Student: Which surface of the target does this antibody cover?

Tutor: The target is the DNA-binding protein STK_13740 from Sulfurisphaera tokodaii. The antibody Fv covers a short loop and the helices on either side of it. Every structure and outcome here is computed, and none has been checked by experiment.

Student: Here is the target sequence: MSDEYDAELDELLRRKALEQQRKALEEQQRKAELEAKKDAILRVILTPEARQRLANVKLVKPELAEAIENQLIALAQSGRIQAPITDEELKEILAQLTNQTRKDYKITIRERGWK

And here is the starting antibody, numbered sequentially along each chain: VH: EVQLVESGGGLVQPGGSLRLSCAASGFTFSKHYMNWVRQAPGKGLEWVGEIKNKLGGYTTHYAESVKGRFTISRDDSKNSLYLQMNSLKTEDTAVYYCARLPLLGLFKLPGHDNTDPWGQGTTVTVSS VL: DIVMTQTPLSLSVTPGQPASISCKSSQSLQILFGITLLNWVLQKPGQSPQRLIYEVSNRDSGVPDRFSGSGSGTDFTLKISRVEAEDVGVYYCMQDKNGFTFGQGTKLEIK

Predicted structure:
């Protein structure tokens, strides 16, 4: 009686666990395919040294690096940047984006109407 | 010095054909999208069409007023843009300019030129 | 298609006085990085067009600082703080997000 009930419940739980595992594997495969497509495009639009620099930024600021990657891909596909982007050029892009962030803090003591 | 020089304009009868050229210098022509823009006498500026670079598959897009009659092509080895105009109409009378799609100004890179050069244009007159 | 609408189409200004030109687009000109692809182009009498302002508010090299651009979304403005005789010509707003589309032009004259 209890062994039969336990076996039936165990089979149901096992089926549910397998379904969850299958869905997780499918999602992992889909993400890997998307990352591989992105990496292929980045190899065309960035020199190896530039790709390494962006990978290093990703270790420290992963959300910023990923946003920059996605935006560089979109701009390259729209003709708004020239490929391949060298390491020196990527350094300048990153510096300009950092400088633009500083402007948001409004370090503007000498602005008109401010001492 | 970045330059665009248009040529090939002239007088042609309605229904005729004409081929315009644009010679580019002072920048990496092959990496830019290119456009044609025209201006009829006493009228405003009108976009004619674009051609993408090699990475963009050299695909073209046209204003509806010229679609099917005009063909844009490029020769990256000669730094040249072309406009083949067929079945010309009197409404096609204009000064024709080539123009490049500028890169974004946000990235102030030595190799990323966002300037907007214009040539003198070449005049096409379609008249009986 | 993105339609660009300028007002006014004609403007007569006393030298030294300000001028303002409005431009409206039929759709957003915004792309990635918050960049908005709106330009102002001047054509002086007998000359080829020349861009004055790119990405809404950035002056091209050599453009006097009396020219300023502003706007957001679909509404944009070019201002000339003090009009000079050399400023006469036709001003176009222009989008370059999808092809090039020009406004009808605003003819600026000195009165």
């Amino acid at each position: 009686m209890s062994d039969e009930y336990d076996a039936e419940l165990d089979e149901l739980l096992r089926r549910k666990a397998l379904e969850q595992q299958r869905k997780a594997l499918e999602e992992q495969q889909r993400k890997a395919e998307l990352e591989a497509k992105k990496d292929a495009i980045l190899r065309v639009i960035l020199t190896p040294e530039a790709r390494q620099r962006l990978a290093n930024v990703k270790l420290v600021k992963p959300e910023l690096a990923e946003a920059i990657e996605n935006q560089l891909i979109a701009l390259a596909q729209s003709g708004r940047i020239q490929a391949p982007i060298t390491d020196e050029e990527l350094k300048e892009i990153l510096a300009q984006l950092t400088n633009q962030t500083r402007k948001d803090y409004k370090i503007t003591i000498r602005e008109r109407g401010w001492k | 010095e970045v330059q665009l020089v248009e040529s090939g304009g002239g007088l042609v009868q309605p229904g005729g054909s004409l081929r315009l050229s644009c010679a580019a210098s002072g920048f990496t022509f092959s990496k830019h999208y290119m456009n044609w823009v025209r201006q009829a006498p006493g009228k405003g500026l009108e976009w004619v069409g674009e051609i993408k670079n090699k990475l963009g598959g050299y695909t073209t897009h046209y204003a509806e007023s010229v679609k099917g009659r005009f063909t844009i092509s490029r020769d990256d080895s000669k730094n040249s843009l072309y406009l083949q105009m067929n079945s010309l109409k009197t409404e096609d009378t204009a000064v024709y300019y080539c123009a490049r799609l500028p890169l974004l100004g946000l990235f102030k890179l030595p190799g990323h030129d966002n300037t907007d050069p214009w040539g003198q244009g070449t005049t096409v007159t379609v008249s009986s | 298609d993105i339609v660009m609408t300028q007002t006014p189409l004609s403007l007569s200004v006393t030298p030294g006085q300000p001028a303002s030109i409005s431009c409206k687009s039929s759709q957003s000109l915004q792309i990635l990085f918050g960049i908005t692809l709106l330009n102002w182009v001047l054509q002086k009498p007998g000359q080829s067009p020349q861009r004055l302002i790119y990405e809404v508010s950035n002056r091209d090299s050599g453009v006097p600082d009396r020219f300023s651009g502003s706007g957001s979304g679909t509404d944009f403005t070019l201002k000339i703080s003090r009009v000079e005789a050399e400023d006469v010509g036709v001003y176009y707003c222009m989008q370059d997000k999808n092809g090039f589309t020009f406004g009808q032009g605003t003819k600026l004259e000195i009165k």

With that as the template, what does heavy-chain H112E do?

Tutor: It is predicted to bind more weakly. The histidine, in CDR-H3, rests against target I81 and Q82 and hydrogen-bonds to the Q82 backbone. With glutamate, the model finds no reliable pose, so we cannot say what replaces those contacts.

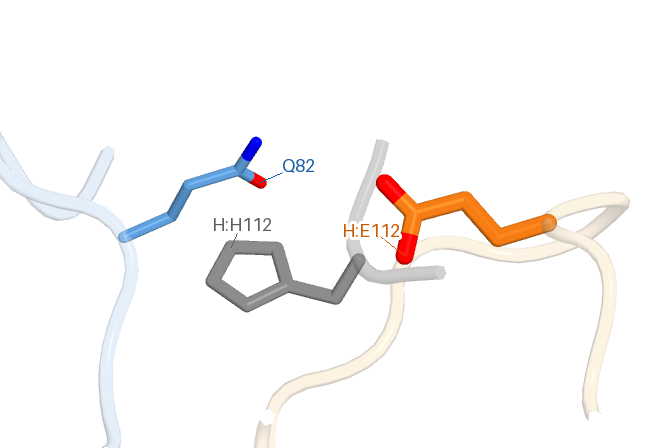
Heavy-chain H112E is shown near target Q82, with the old side chain gray, the new one orange and the target blue. Here and below, any dashes link polar atoms that lie close in one sampled model; the text follows the consensus of the predictions, so the two can differ.

Student: What about leucine there, heavy-chain H112L?

Tutor: Predicted binding is about the same, so the template stays. Leucine cannot make the side-chain hydrogen bond and only grazes target Q82. The antibody shifts, however, and heavy-chain H32 and Y33 gain hydrogen bonds to the backbone of target G79 and S78, which may compensate.

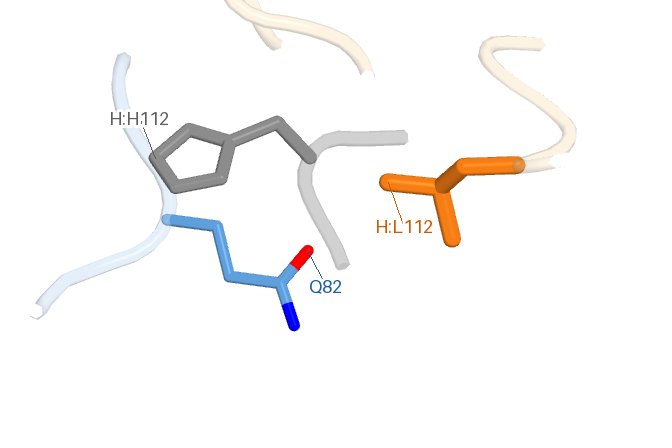
Heavy-chain H112L is shown beside target Q82.

Student: How does heavy-chain T28Q fare together with light-chain F33S?

Tutor: By the model, that variant is less likely to bind. Heavy-chain T28 only brushes target Q82, whereas light-chain F33 lies against target Q71 and L75. Losing that ring is a plausible cause, but the new pose is uncertain and neither mutation is tested alone.

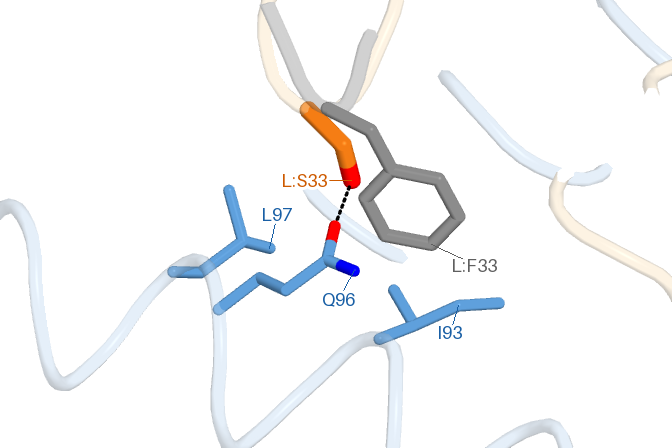
Light-chain F33S is shown with target I93, Q96 and L97.

Student: And heavy-chain F107S?

Tutor: It makes little difference to predicted binding. Phenylalanine covers the hydrophobic target residues L75, I81 and I93, while serine sits against target E89. In the shifted pose, heavy-chain H112 gains a hydrogen bond to E89, perhaps offsetting the lost packing.

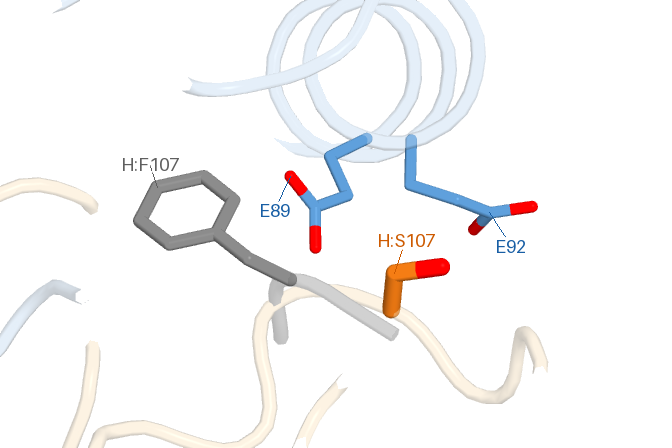
Heavy-chain F107S is shown near target E89 and E92.

Student: What happens with light-chain L37Q?

Tutor: Weaker binding is predicted. The leucine, in CDR-L1, leans on target R80. Arginine has a hydrocarbon stem that may prefer leucine to a polar amide, though this variant cannot be placed with enough confidence to check.

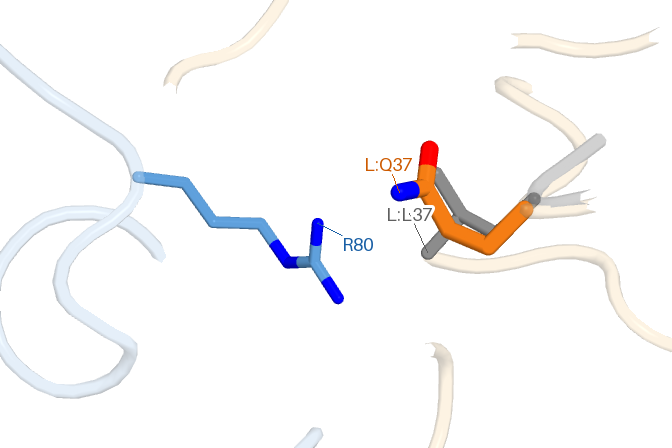
Light-chain L37Q is shown with target R80.

Student: Suppose we combine heavy-chain L109K and light-chain D96E?

Tutor: The pair is about as likely to bind as the template, by the model. Heavy-chain L109 lies along target E89, E92 and I93. Lysine instead forms a salt bridge with E89, touches target Q82 and hydrogen-bonds to the target P84 backbone. Light-chain E96 keeps the aspartate's salt bridge and backbone hydrogen bond to target R80. Heavy-chain K31 loses its hold on target Q82 and A83, so gains and losses may cancel.

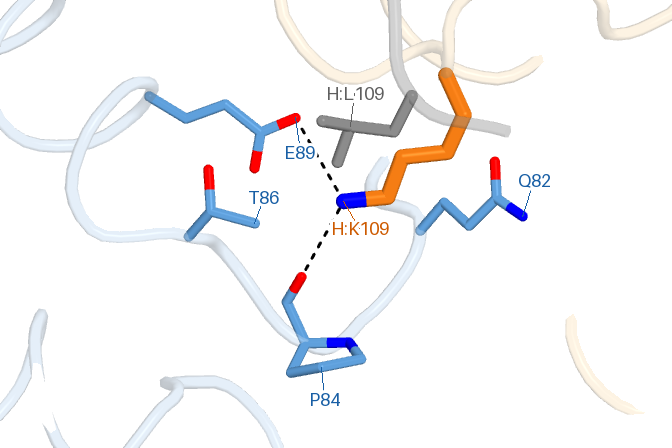
Heavy-chain L109K is shown among target Q82, P84, T86 and E89.

Student: What does heavy-chain P102Y do?

Tutor: Predicted binding holds roughly level. Both residues hydrogen-bond to target R80 through their backbone, which may explain why such different side chains are tolerated. Meanwhile, heavy-chain F107 slides from target L75 and I93 to E88 and E92.

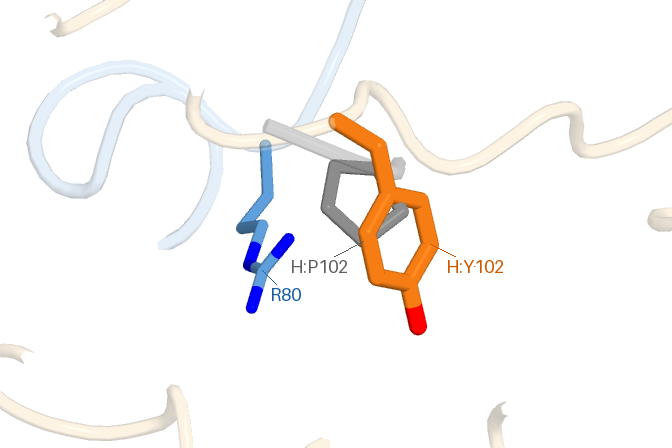
Heavy-chain P102Y is shown beside target R80.

Student: And light-chain K97L?

Tutor: The prediction is essentially unchanged, and the starting antibody is still the template. Lysine and leucine both only skim target R80, so this CDR-L3 side chain seems to contribute little directly.

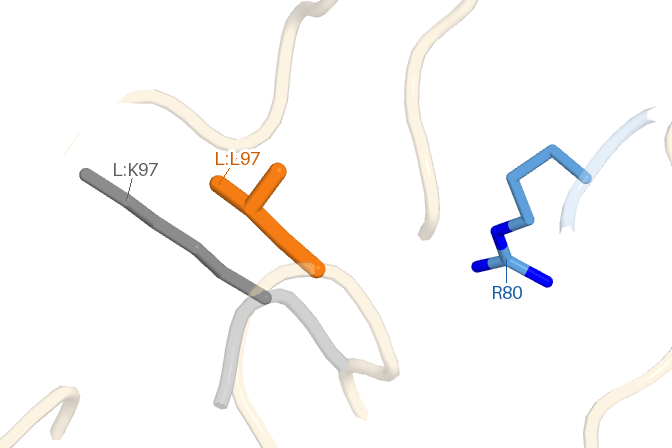
Light-chain K97L is shown near target R80.

Student: What about light-chain F33W?

Tutor: It is predicted to bind more tightly and becomes the template. Tryptophan keeps the packing against target Q71 and L75, reaches target L97 and adds a hydrogen bond to Q71. Its larger ring system spans both helices and carries an NH donor that phenylalanine lacks, which probably accounts for the gain.

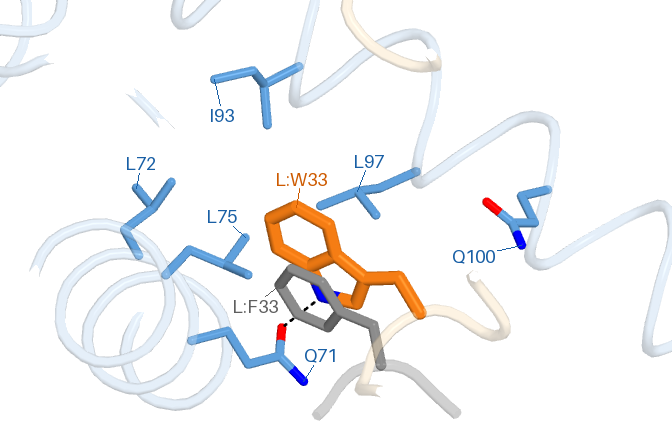
Light-chain F33W is shown with target Q71, L72, L75, I93, L97 and Q100.

Student: On that template, how does heavy-chain L55Y fare?

Tutor: The model makes it far less likely to bind. This CDR-H2 leucine rests on target A76, whereas tyrosine meets target V44 and A83. As the pose shifts, heavy-chain L103, L104 and L109 lose contact with target I81, L75 and E89, respectively. The bulkier ring may push CDR-H3 out of its seat.

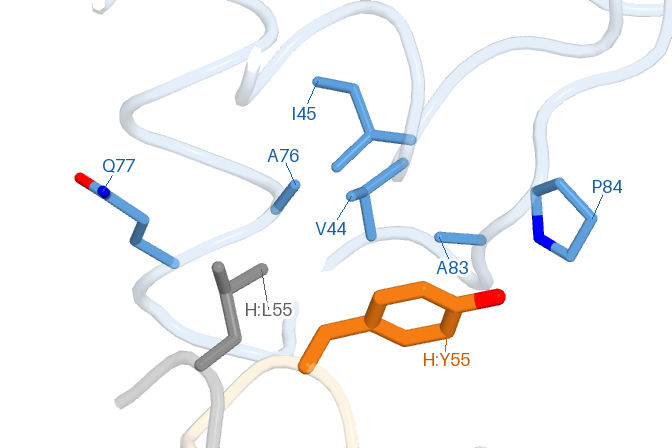
Heavy-chain L55Y is shown among target V44, I45, A76, Q77, A83 and P84.

Student: What if heavy-chain L109S comes with the reversion, light-chain W33F?

Tutor: That variant is expected to bind more weakly. Serine hydrogen-bonds to target E89 but gives up leucine's contacts with target E92 and I93. The phenylalanine still packs broadly across both helices, and its backbone hydrogen-bonds to target Q71. Elsewhere, heavy-chain K31 and H112 lose their hydrogen bonds to the target loop. Either mutation could contribute.

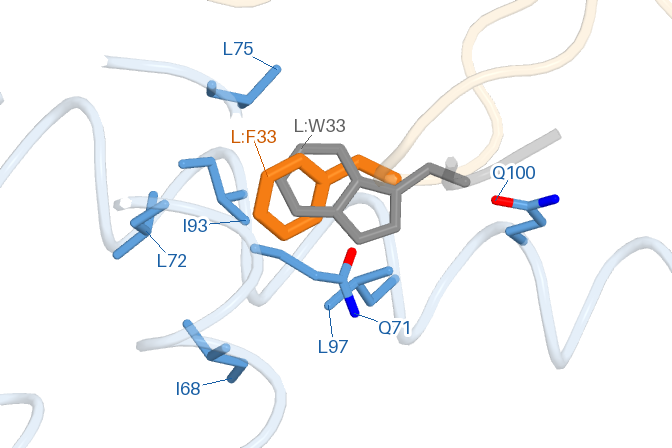
Light-chain W33F is shown with target residues including Q71, L72, L75, I93 and L97.

Student: How about heavy-chain H112Q?

Tutor: Modelled binding weakens. In this template the histidine packs against target I81 and Q82 and hydrogen-bonds to both the Q82 backbone and target E89. Glutamine keeps no stable contact. Taken with the glutamate variant, this suggests that flexible polar side chains substitute poorly here, although leucine is tolerated in the starting antibody.

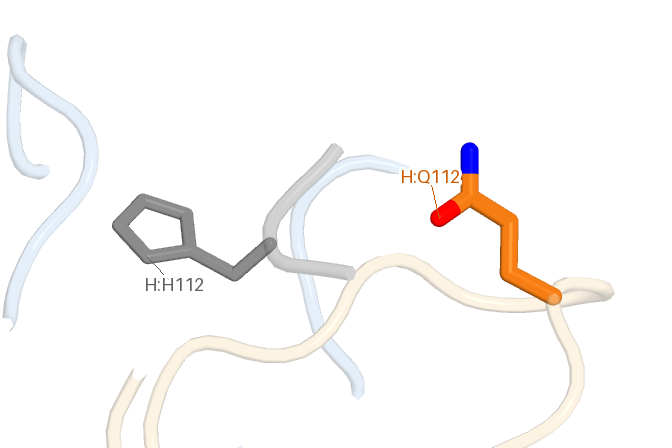
Heavy-chain H112Q is shown with no target residue close enough to draw.

Student: And heavy-chain L109R with heavy-chain D116A?

Tutor: Together they are less likely to bind, by the model. Arginine trades leucine's packing for a salt bridge with target E89 and hydrogen bonds to the backbone of target Q82 and P84. Heavy-chain H112 loses its own bond to Q82, and heavy-chain L104 leaves target L75, so the new bonds may come at the expense of old contacts. Neither D116 nor A116 contacts the target steadily, but an effect on the shape of CDR-H3 remains possible.

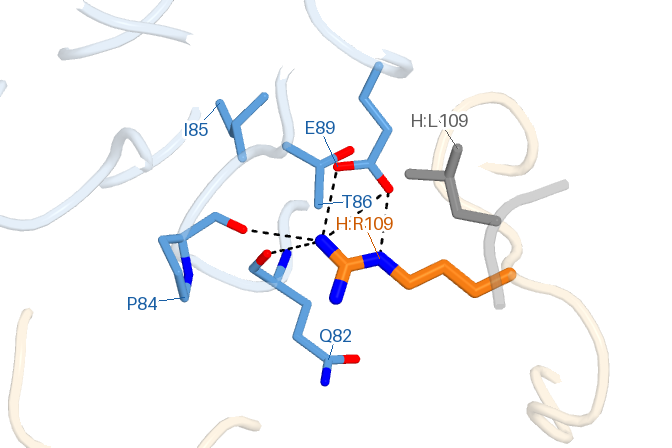
Heavy-chain L109R is shown with target Q82, P84, I85, T86 and E89.

Student: What comes of heavy-chain L55V plus heavy-chain P110H?

Tutor: The prediction is for weaker binding. The shorter valine loses target A76 and only brushes target V44. Proline and histidine are both marginal, grazing target E89 and E88, respectively. Heavy-chain H112 again loses its hydrogen bond to target Q82, and we cannot tell which mutation is responsible.

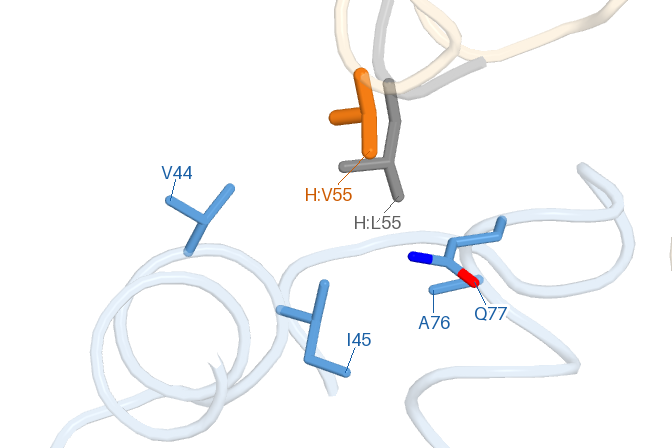
Heavy-chain L55V is shown near target V44, I45, A76 and Q77.

Student: What does heavy-chain L106K do?

Tutor: This variant is more likely to bind, by the model, and becomes the template. The contacts explain little: leucine hardly reaches target Q96, and lysine has no consistent partner. The pose adjusts so that light-chain W33 also meets target L72. Lysine may simply suit an exposed position better.

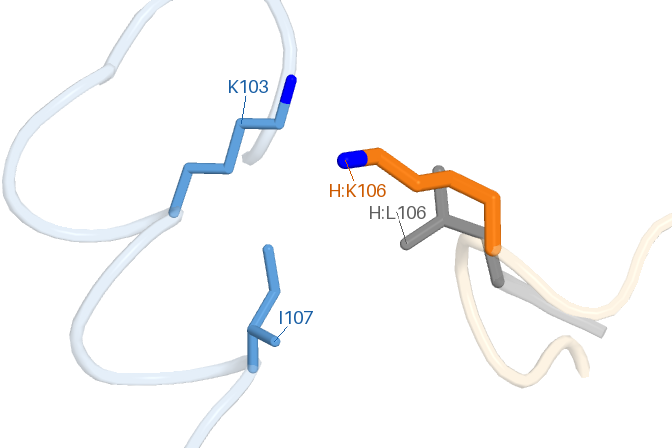
Heavy-chain L106K is shown with target K103 and I107.

Student: How do heavy-chain Y33F and heavy-chain L103Y fare together?

Tutor: They are predicted to bind more tightly, and both join the template. Heavy-chain F33 still lies against target S78 and G79, but loses tyrosine's hydrogen bonds to the backbone of target Q77 and G79. Heavy-chain Y103 keeps leucine's contacts with target R80, I81 and Q82 and extends to G79. Broader coverage of the loop may outweigh the lost bonds, but the credit belongs to the pair.

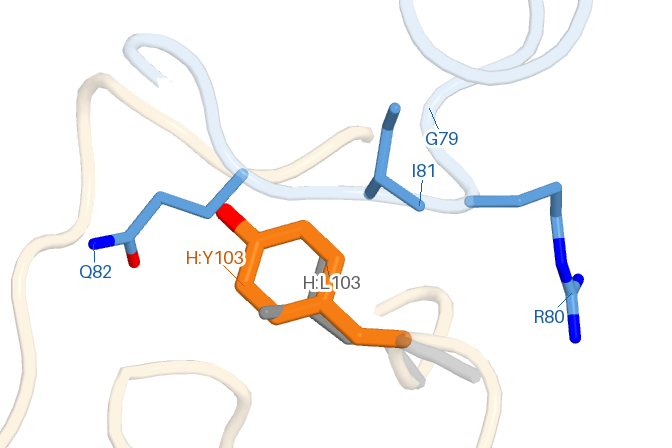
Heavy-chain L103Y is shown along target G79, R80, I81 and Q82.

Student: And light-chain I31Y?

Tutor: Predicted binding stays about the same, so it is not carried forward. Isoleucine scarcely reaches target L75, while tyrosine packs against L75 and target R80 and hydrogen-bonds to target S78. Neighbouring light-chain L32 loses target Q71, however, which may offset those additions.

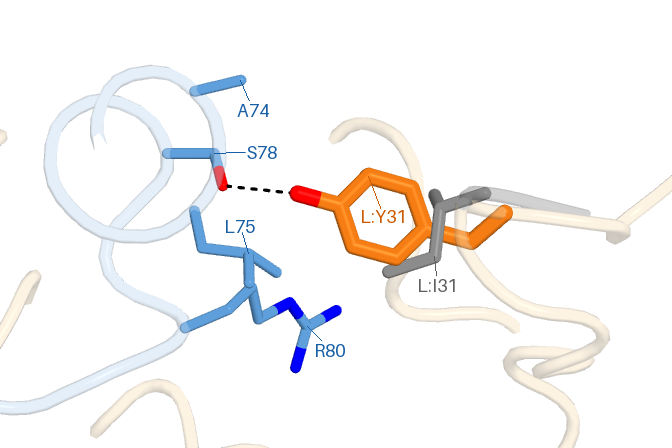
Light-chain I31Y is shown with target A74, L75, S78 and R80.

Student: Which design is best overall?

Tutor: The one carrying light-chain F33W and heavy-chain Y33F, L103Y and L106K. It is predicted to bind far more tightly than the start, with moderate confidence in the modelled interface.

Its sequence is: VH: EVQLVESGGGLVQPGGSLRLSCAASGFTFSKHFMNWVRQAPGKGLEWVGEIKNKLGGYTTHYAESVKGRFTISRDDSKNSLYLQMNSLKTEDTAVYYCARLPYLGKFKLPGHDNTDPWGQGTTVTVSS VL: DIVMTQTPLSLSVTPGQPASISCKSSQSLQILWGITLLNWVLQKPGQSPQRLIYEVSNRDSGVPDRFSGSGSGTDFTLKISRVEAEDVGVYYCMQDKNGFTFGQGTKLEIK

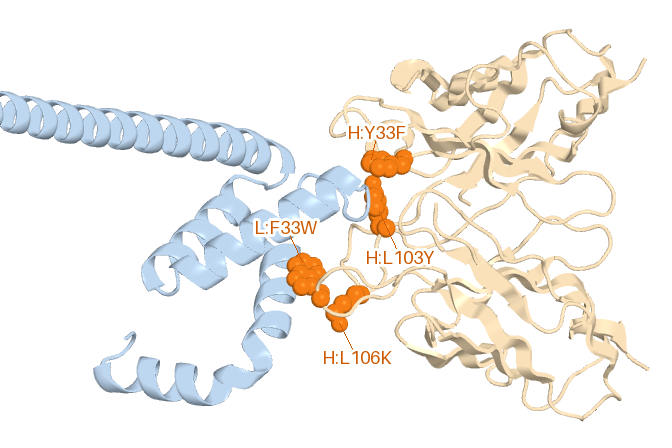
The whole final complex is shown with the target pale blue, the antibody pale orange and the side chains that differ from the start as orange spheres.

Student: So what does this target want from a binder?

Tutor: The predictions favor a close fit around the target loop from G79 to Q82. Target R80 takes an acidic partner at light-chain 96, nonpolar packing from light-chain L37 and heavy-chain L101 and L104, and hydrogen bonds from the CDR-H3 backbone. Heavy-chain F33 and Y103 are favored as an aromatic pair along this loop, and heavy-chain H112 links it to target E89.

On the helices, the predictions favor tryptophan at light-chain 33, covering target L72, L75, I93 and L97 while hydrogen-bonding to Q71. They also favor keeping leucine at heavy-chain 55 and placing lysine at the peripheral heavy-chain 106. Leucine remains a sound choice at heavy-chain 109, though its replacements appear only in paired mutations.

They argue against tyrosine at heavy-chain 55, glutamate or glutamine at heavy-chain 112, and glutamine at light-chain 37. A new hydrogen bond or salt bridge often brings no predicted gain here when existing contacts are lost along with it.